# Minibinder design against a Treponema GIY-YIG domain-containing protein

Target sequence: MKEKILTGIEREISILEDIQKDFLDSIKDKGTFDSLEKYKAVHESDCGIYIFYLSNTDFPYSEKEYNEIKKSKSVFLPRFNNQNLNIKMESKKCLYVGSSRKLLSRLAEHFTESHPKTYALHLSEWAKQIEQNITFQILEINKNDASDINNKMQKCEDILWDSLKPILGKQGKK

Starting binder sequence: MSLEEFVEENPHDALLNILREGKHPELAEAVMRGEAERAIRIVRENPDDIVEGAREEYEREKRRQ

In silico complex, binder last:
């Protein structure tokens, strides 16, 4: 009974290692940026994972205030994860974890004015008072084999989500 | 379905809840870095926590259905 459960978990870990070996070999950590223009200067692949951070300040809204912004502006903002609001890792809070096969387009949706019905951070609508404290890290993936890329990215994104405990957004198929 | 069958068919969901519980941040780090030998060692050193985290996800999934 217990042995089968442990073996199942260990097998998943081994599968993730195999994915992450290919993924790590194909991953290029482009670094952390405070503007989309700075990332554009070093952008090489449109496929990858991105992580938004908030440093040296608190999230500016309570759950109630954030939900009021959603209602009053009629924008499709990500889910607020109140359980993660006060979590810091290495003096940073994780705001959001995502992945895309169109990184530049997706990042632009998060940073700039986009259609209100687009699911995005819509940072221009609520984050001006903290914008100097927001950075993002990019992990580019060499796009070679599309057959498994979405599954591999989703599994890695889910693990990063659990590890980084973002204030905003949903994990996977939840 | 049994807990064992749930883990066999949904090992990723079970692992994610184990990591989400945060009892073993070193396990989350090892998995994220692709360090399977270290991660498996941590799993084997903490069997009750691993089983409990898997059970919690199993029970949550049963409530969704």
């Amino acid at each position: 009974m217990k042995e089968k459960i442990l073996t199942g978990i260990e097998r998943e870990i081994s599968i993730l290692e195999d994915i992450q070996k290919d993924f790590l070999d194909s991953i290029k950590d482009k670094g952390t940026f405070d503007s989309l223009e700075k990332y554009k200067a070093v952008h090489e692949s449109d496929c990858g994972i991105y992580i938004f951070y908030l440093s040296n300040t608190d999230f500016p809204y309570s759950e109630k205030e954030y939900n009021e912004i959603k209602k009053s502006k009629s924008v499709f903002l990500p889910r607020f994860n109140n359980q993660n609001l006060n979590i810091k890792m290495e003096s940073k809070k994780c705001l959001y974890v995502g992945s895309s096969r169109k990184l530049l387009s997706r990042l632009a949706e998060h940073f700039t004015e986009s259609h209100p019905k687009t699911y995005a951070l819509h940072l221009s609508e609520w984050a001006k008072q903290i914008e100097q404290n927001i950075t993002f890290q990019i992990l580019e993936i060499n796009k070679n084999d599309a057959s498994d890329i979405n599954n591999k990215m989703q599994k890695c994104e889910d693990i990063l989500w659990d590890s980084l405990k973002p204030i905003l957004g949903k994990q996977g198929k939840k | 379905m049994s807990l064992e069958e749930f883990v066999e068919e949904n090992p990723h969901d079970a692992l994610l809840n184990i990591l989400r519980e945060g009892k073993h941040p070193e396990l989350a780090e090892a998995v994220m870095r692709g360090e399977a030998e270290r991660a498996i060692r941590i799993v084997r050193e903490n069997p009750d926590d691993i089983v409990e985290g898997a059970r919690e996800e199993y029970e949550r999934e049963k409530r969704r259905q």

All structures and outcomes here are computed, with each verdict resting on a score for the predicted interface and none on an experiment.

## Helix 2 of the binder

The first step changes the binder's leucine 16 to tyrosine, and the result is inferior by the score. Leu16 rests against the target's Asp158 and Ile159, whereas the tyrosine variant cannot be placed reliably. A rigid aromatic ring may be too bulky for this spot. The starting design remains the running best.

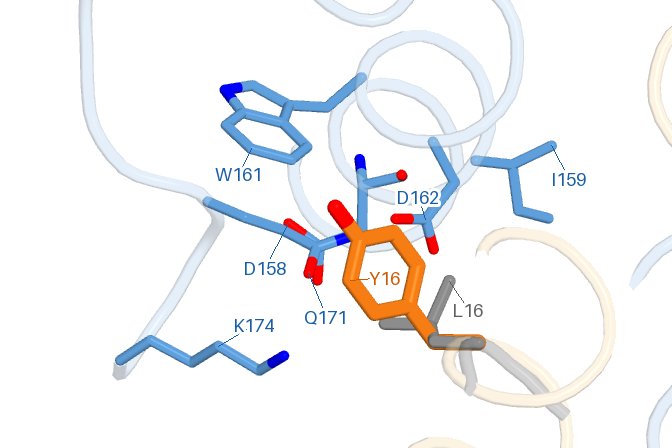
Leucine 16 to tyrosine near the target's Asp158, Ile159 and Asp162, with the old side chain in gray, the new one in orange and target residues in blue. Each close-up shows one of several predicted models, with close polar atoms joined by dashes; only those that persist from model to model count as bonds in the text.

Changing histidine 12 to glycine also gives an inferior design. His12 hydrogen bonds to the target's Glu12 and Asp158 and lies against its Lys155, linking two stretches of the target chain. Glycine has no side chain to do this and tends to loosen a helix, either of which could explain why the modelled complex becomes uncertain.

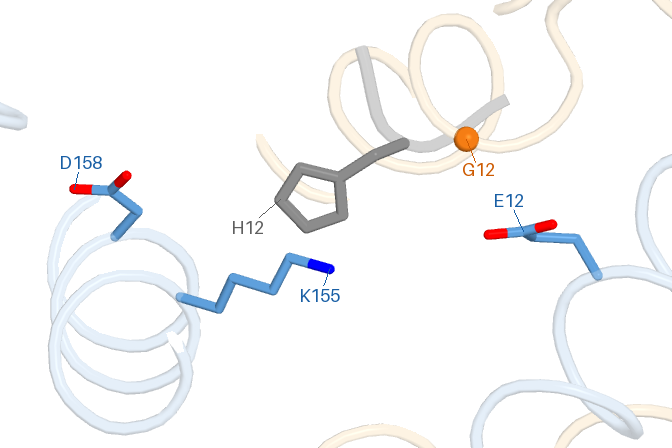
Histidine 12 to glycine, with the target's Glu12, Lys155 and Asp158.

Proline 11 to methionine is superior by the score. Pro11 touches only the target's Glu12, while the longer Met11 reaches its Gly8 and Arg11 as well. A flexible nonpolar chain plausibly suits the opening that glycine leaves on a helix surface. Elsewhere, the binder's Val7 loses the target's Ile9, and the binder's Arg20 no longer sits near the like-charged target Lys174. Met11 enters the running best.

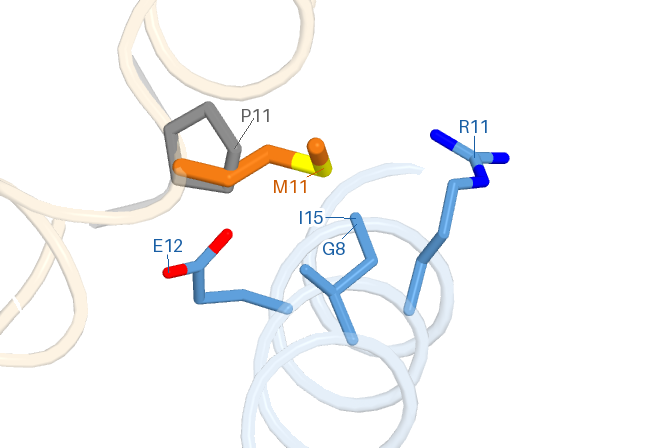
Proline 11 to methionine, beside the target's Gly8, Arg11 and Glu12.

## Across the binder's helical bundle

In helix 4, alanine 36 to tyrosine proves inferior. Ala36 touches the target's Glu17, and the variant yields no dependable arrangement of the two chains. The contacts offer no explanation, and the substitution is set aside.

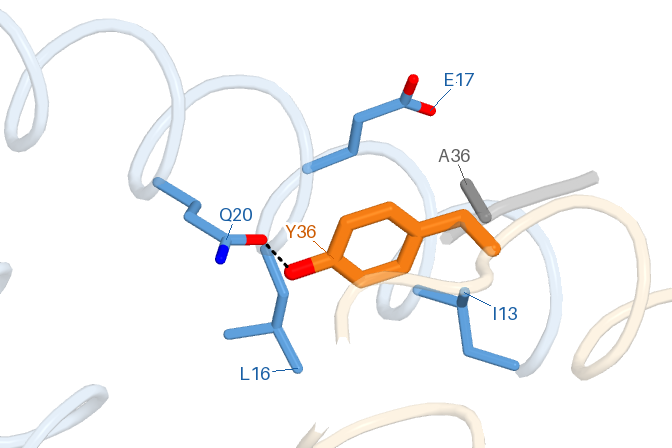
Alanine 36 to tyrosine, with the target's Ile13, Leu16, Glu17 and Gln20.

The next step pairs isoleucine 18 to lysine with arginine 20 to isoleucine, and the score rates it far inferior. In the running best, Ile18 meets the target's Ile9 and Arg20 hydrogen bonds to the target's Gln171. The variant puts a charge at a nonpolar contact and removes a hydrogen bond donor. Its position on the target is unresolved, and either substitution could be responsible.

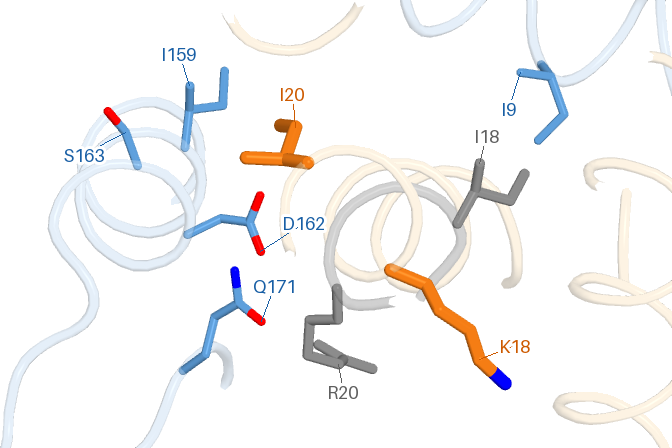
Isoleucine 18 to lysine and arginine 20 to isoleucine, with target residues including Ile9, Asp162 and Gln171.

Alanine 28 to leucine, together with valine 51 to isoleucine, gives a superior design. Ala28 in helix 3 has no consistent partner, but Leu28 reaches the target's Asp162. In helix 5, Ile51 keeps valine's contacts with the target's Lys2 and Ile5 while adding one carbon. Both add nonpolar surface, which may improve the fit, though their shares cannot be separated. Both are carried forward.

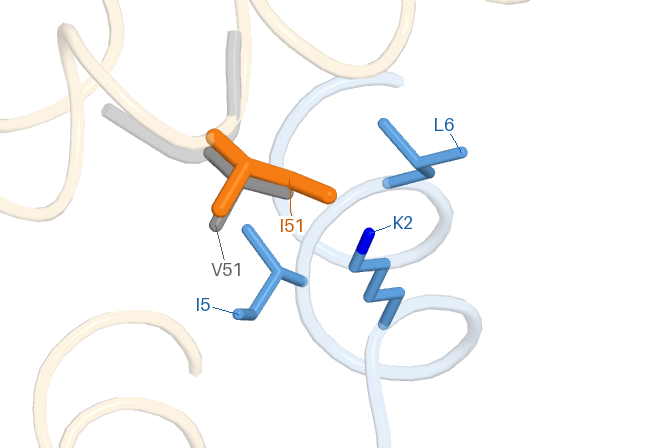
Valine 51 to isoleucine, near the target's Lys2, Ile5 and Leu6.

With leucine 3 to valine and leucine 15 to arginine, the design is far inferior by the score. Leu3 in helix 1 leans on the target's Ile5, and Leu15 in helix 2 covers the target's Ile9, Glu12 and Ile13. The prediction no longer settles on a placement. Arginine could in principle pair with that glutamate, but would bring its charge up against two isoleucines. The shorter valine may also cost packing, so neither can be singled out.

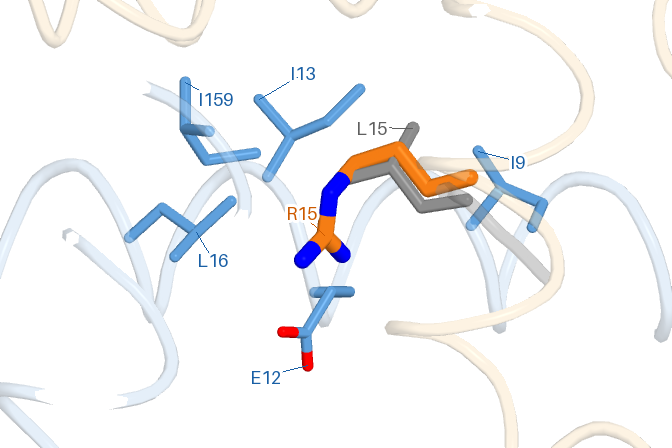
Leucine 15 to arginine, with target residues including Ile9, Glu12 and Ile13.

Leucine 19 to phenylalanine plus valine 31 to arginine is likewise far inferior to the running best. Leu19 only grazes the target's Ile159 and Asp162. Val31 sits against the same isoleucine and hydrogen bonds through its backbone to the target's Gln20. The variant has no trustworthy docking, perhaps because of crowding by the ring, a charge beside Ile159, or both.

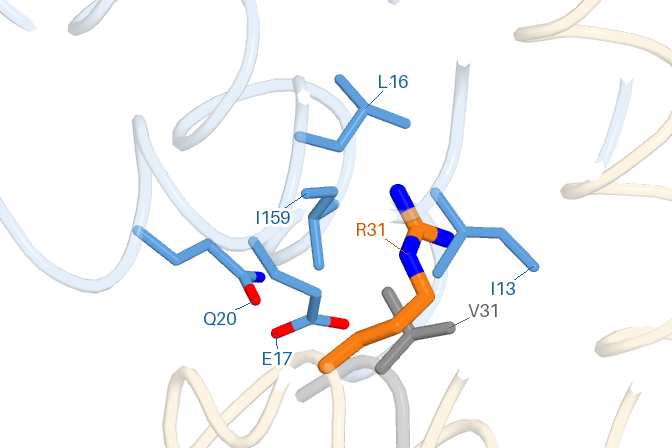
Valine 31 to arginine, with the target's Ile13, Leu16, Gln20 and Ile159.

## Helices 3 and 4 around the target's Ile13 and Ile159

Valine 31 to leucine comes out superior. The backbone bond to the target's Gln20 persists, and the side chain now meets the target's Ile13 in place of Ile159. The binder's Ile40 and Val43 gain contacts with the target's Ile13 and Ile9, respectively. In exchange, the binder's Leu15 loses the target's Ile13, and its Met32 loses the target's Gln20 and Leu160. A slightly longer, uncharged side chain appears to seat helix 4 better on the isoleucines. The running best takes Leu31.

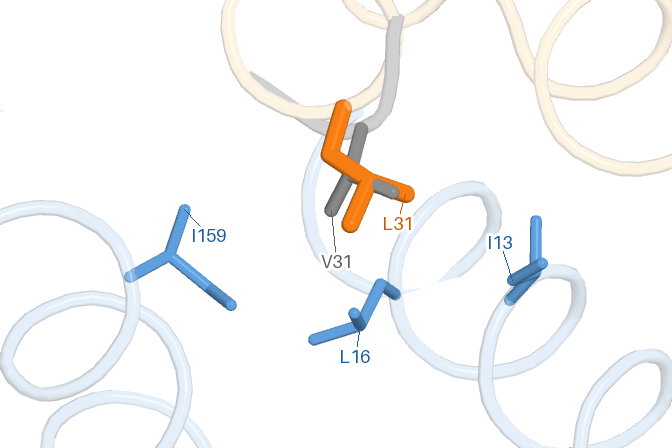
Valine 31 to leucine, among the target's Ile13, Leu16 and Ile159.

The score places alanine 39 to lysine far below the running best. Ala39 in helix 4 sets its methyl group against the target's Ile13, and with lysine the model cannot position the binder with confidence. A long, charged side chain is probably hard to accommodate at a close nonpolar contact.

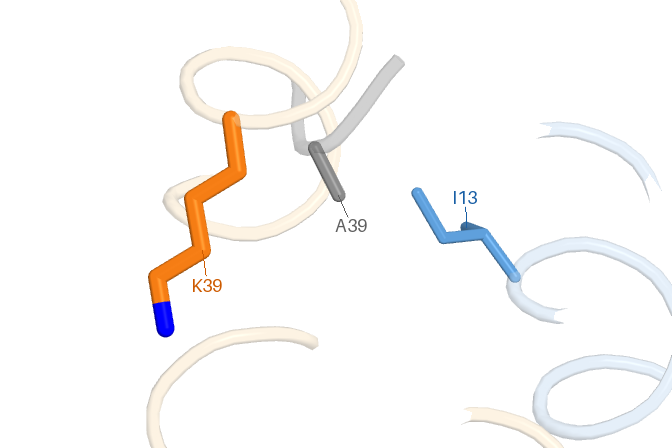
Alanine 39 to lysine, facing the target's Ile13.

Methionine 32 to phenylalanine is far inferior by the score. Phe32 keeps methionine's contacts with the target's Ile159 and Ser163, and adds its Leu160 and a backbone hydrogen bond to its Gln20. The binder's Gly34 also bonds to that glutamine, and the binder's Glu8 and Arg20 form salt bridges with the target's Lys4 and Asp162, respectively. Meanwhile, the binder's Val7 loses the target's Gly8, and Met11 loses the target's Glu12. These changes do not readily explain so large a drop, and they show that added contacts need not mean a better predicted interface. Met32 stays.

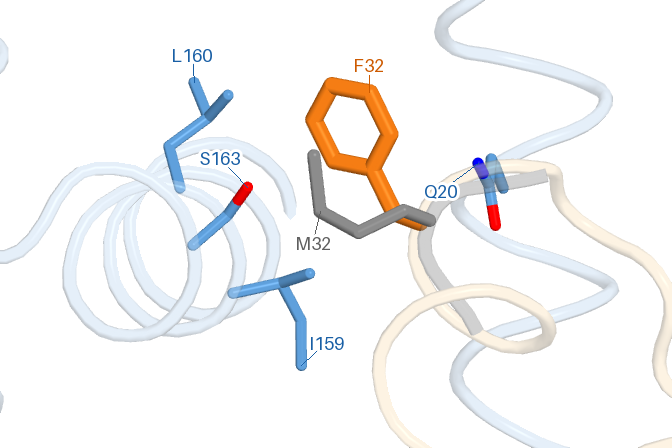
Methionine 32 to phenylalanine, with the target's Gln20, Ile159, Leu160 and Ser163.

Alanine 36 to tyrosine is tried again, and this time it is superior. Where alanine touches only the target's Glu17, the ring spreads over its Ile13, Leu16, Glu17 and Gln20, a mixed surface that suits an aromatic group with a polar tip. Since the earlier attempt, the binder has acquired Leu28, Leu31 and Ile51. The benefit therefore seems to depend on that background, although no step shows which part matters. Tyr36 joins the running best.

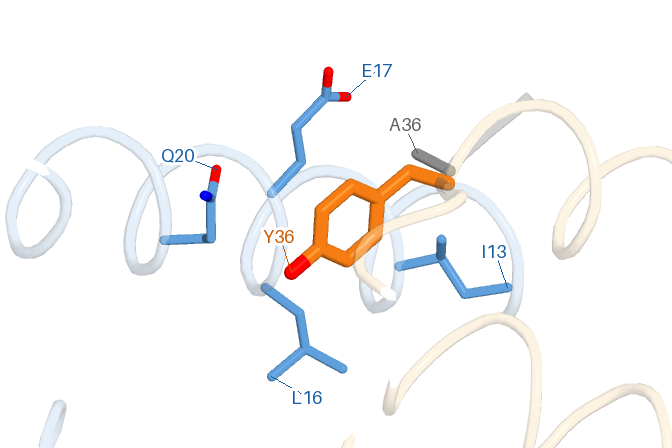
Alanine 36 to tyrosine, alongside the target's Ile13, Leu16, Glu17 and Gln20.

## The target helix from Gly8 to Ile13

Methionine 11 to phenylalanine produces a far inferior design. Met11 lies over the target's Gly8, Arg11 and Glu12, while the phenylalanine variant finds no convincing orientation. Since methionine is superior to both proline and phenylalanine, the site seems to need reach combined with a slim, flexible shape.

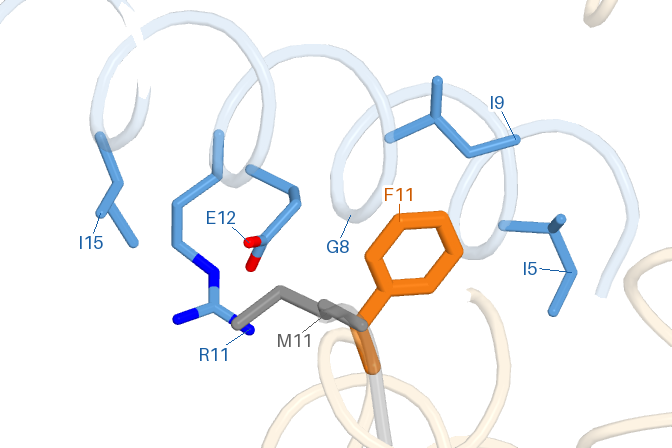
Methionine 11 to phenylalanine, with target residues including Gly8, Arg11 and Glu12.

Alanine 39 to valine is far inferior by the score. Valine keeps the nonpolar character of alanine's contact with the target's Ile13, yet the predicted complex becomes unreliable. Charge alone is thus unlikely to explain the lysine result, and limited room would account for both.

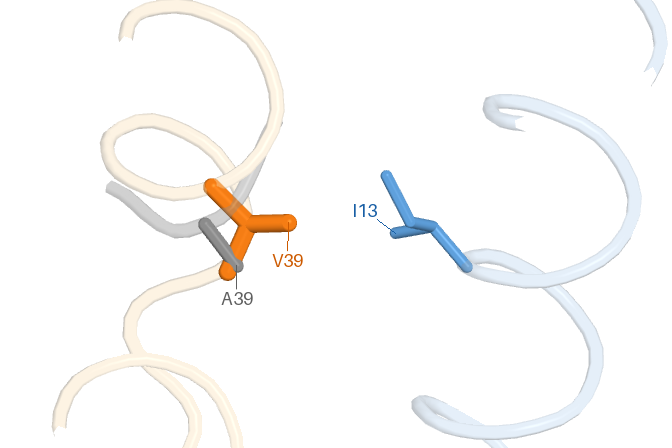
Alanine 39 to valine, next to the target's Ile13.

A step from isoleucine 18 to methionine also ends far inferior. Ile18 contacts the target's Ile9, and the methionine variant has no well-defined placement despite its similar size and nonpolar character. Isoleucine's branched shape may matter, either against the target or within the binder's own fold. That reading also fits the earlier variant containing lysine here.

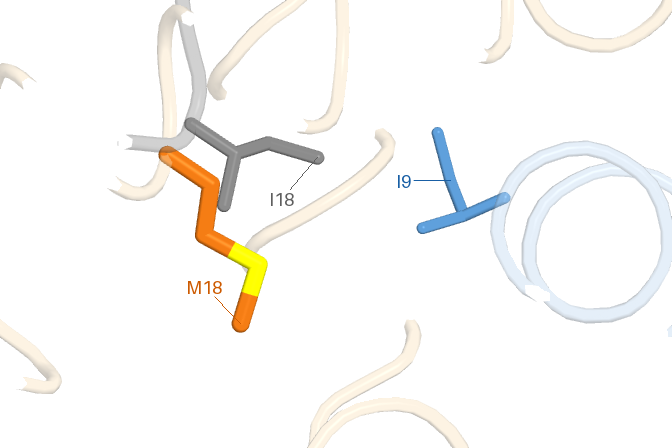
Isoleucine 18 to methionine, opposite the target's Ile9.

For alanine 39 to leucine, the verdict is again far inferior. The small contact with the target's Ile13 gives way to an uncertain complex. Leucine is nonpolar and forms helices readily, so bulk is the simplest explanation shared by all the replacements at this position. Ala39 is retained.

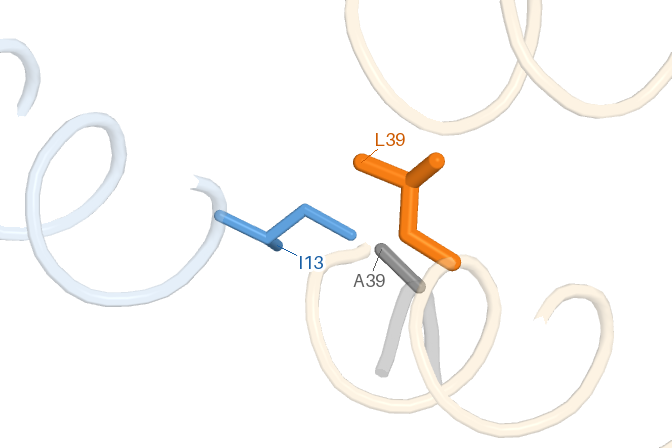
Alanine 39 to leucine, beside the target's Ile13.

## The overall best design

Best sequence: MSLEEFVEENMHDALLNILREGKHPELLEALMRGEYERAIRIVRENPDDIIEGAREEYEREKRRQ

This design carries Met11, Leu28, Leu31, Tyr36 and Ile51. It is far superior to the start by the score, and its interface is predicted with confidence.

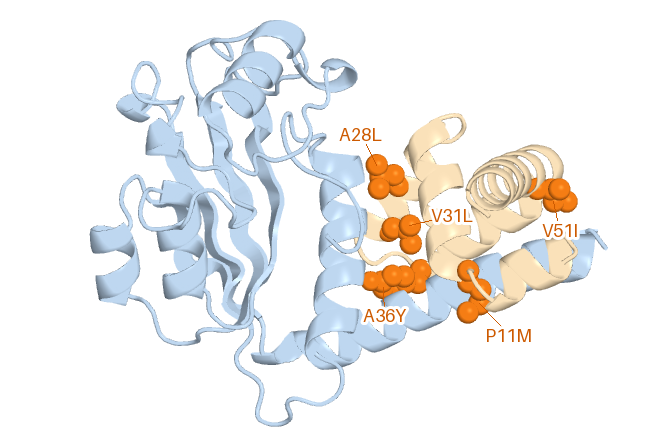
The whole final complex, with the target in pale blue, the binder in pale orange and side chains that differ from the start as orange spheres.

## What this target wants from a binder

The predictions favor closely fitted nonpolar side chains along the target's Ile5, Leu6, Ile9 and Ile13, extending to its Ile159 and Leu160. On the binder, that means branched Ile18 against the target's Ile9, with Leu31 and a small Ala39 against its Ile13. Flexible methionines suit binder positions 11 and 32, and leucine is preferred to tyrosine at 16. Tyr36 is favored in the design that already has Leu28, Leu31 and Ile51, with Leu28 and Ile51 supported only as a pair.

Among polar contacts, the models favor keeping the binder's His12 between the target's Glu12 and Asp158. The best design also pairs its Arg20 with the target's Gln171, its Arg44 with the target's Glu3 and Glu10, and its Asp48 with the target's Lys2, though none of these is tested alone.

The predictions disfavor enlarging binder position 39, placing phenylalanine at 11 or 32, and replacing Ile18 with methionine. Every variant that puts lysine or arginine against the target's isoleucines is far inferior, although most also carry a second substitution. Nonpolar character alone is not enough on this surface, where the predicted fit appears to depend just as much on size and shape.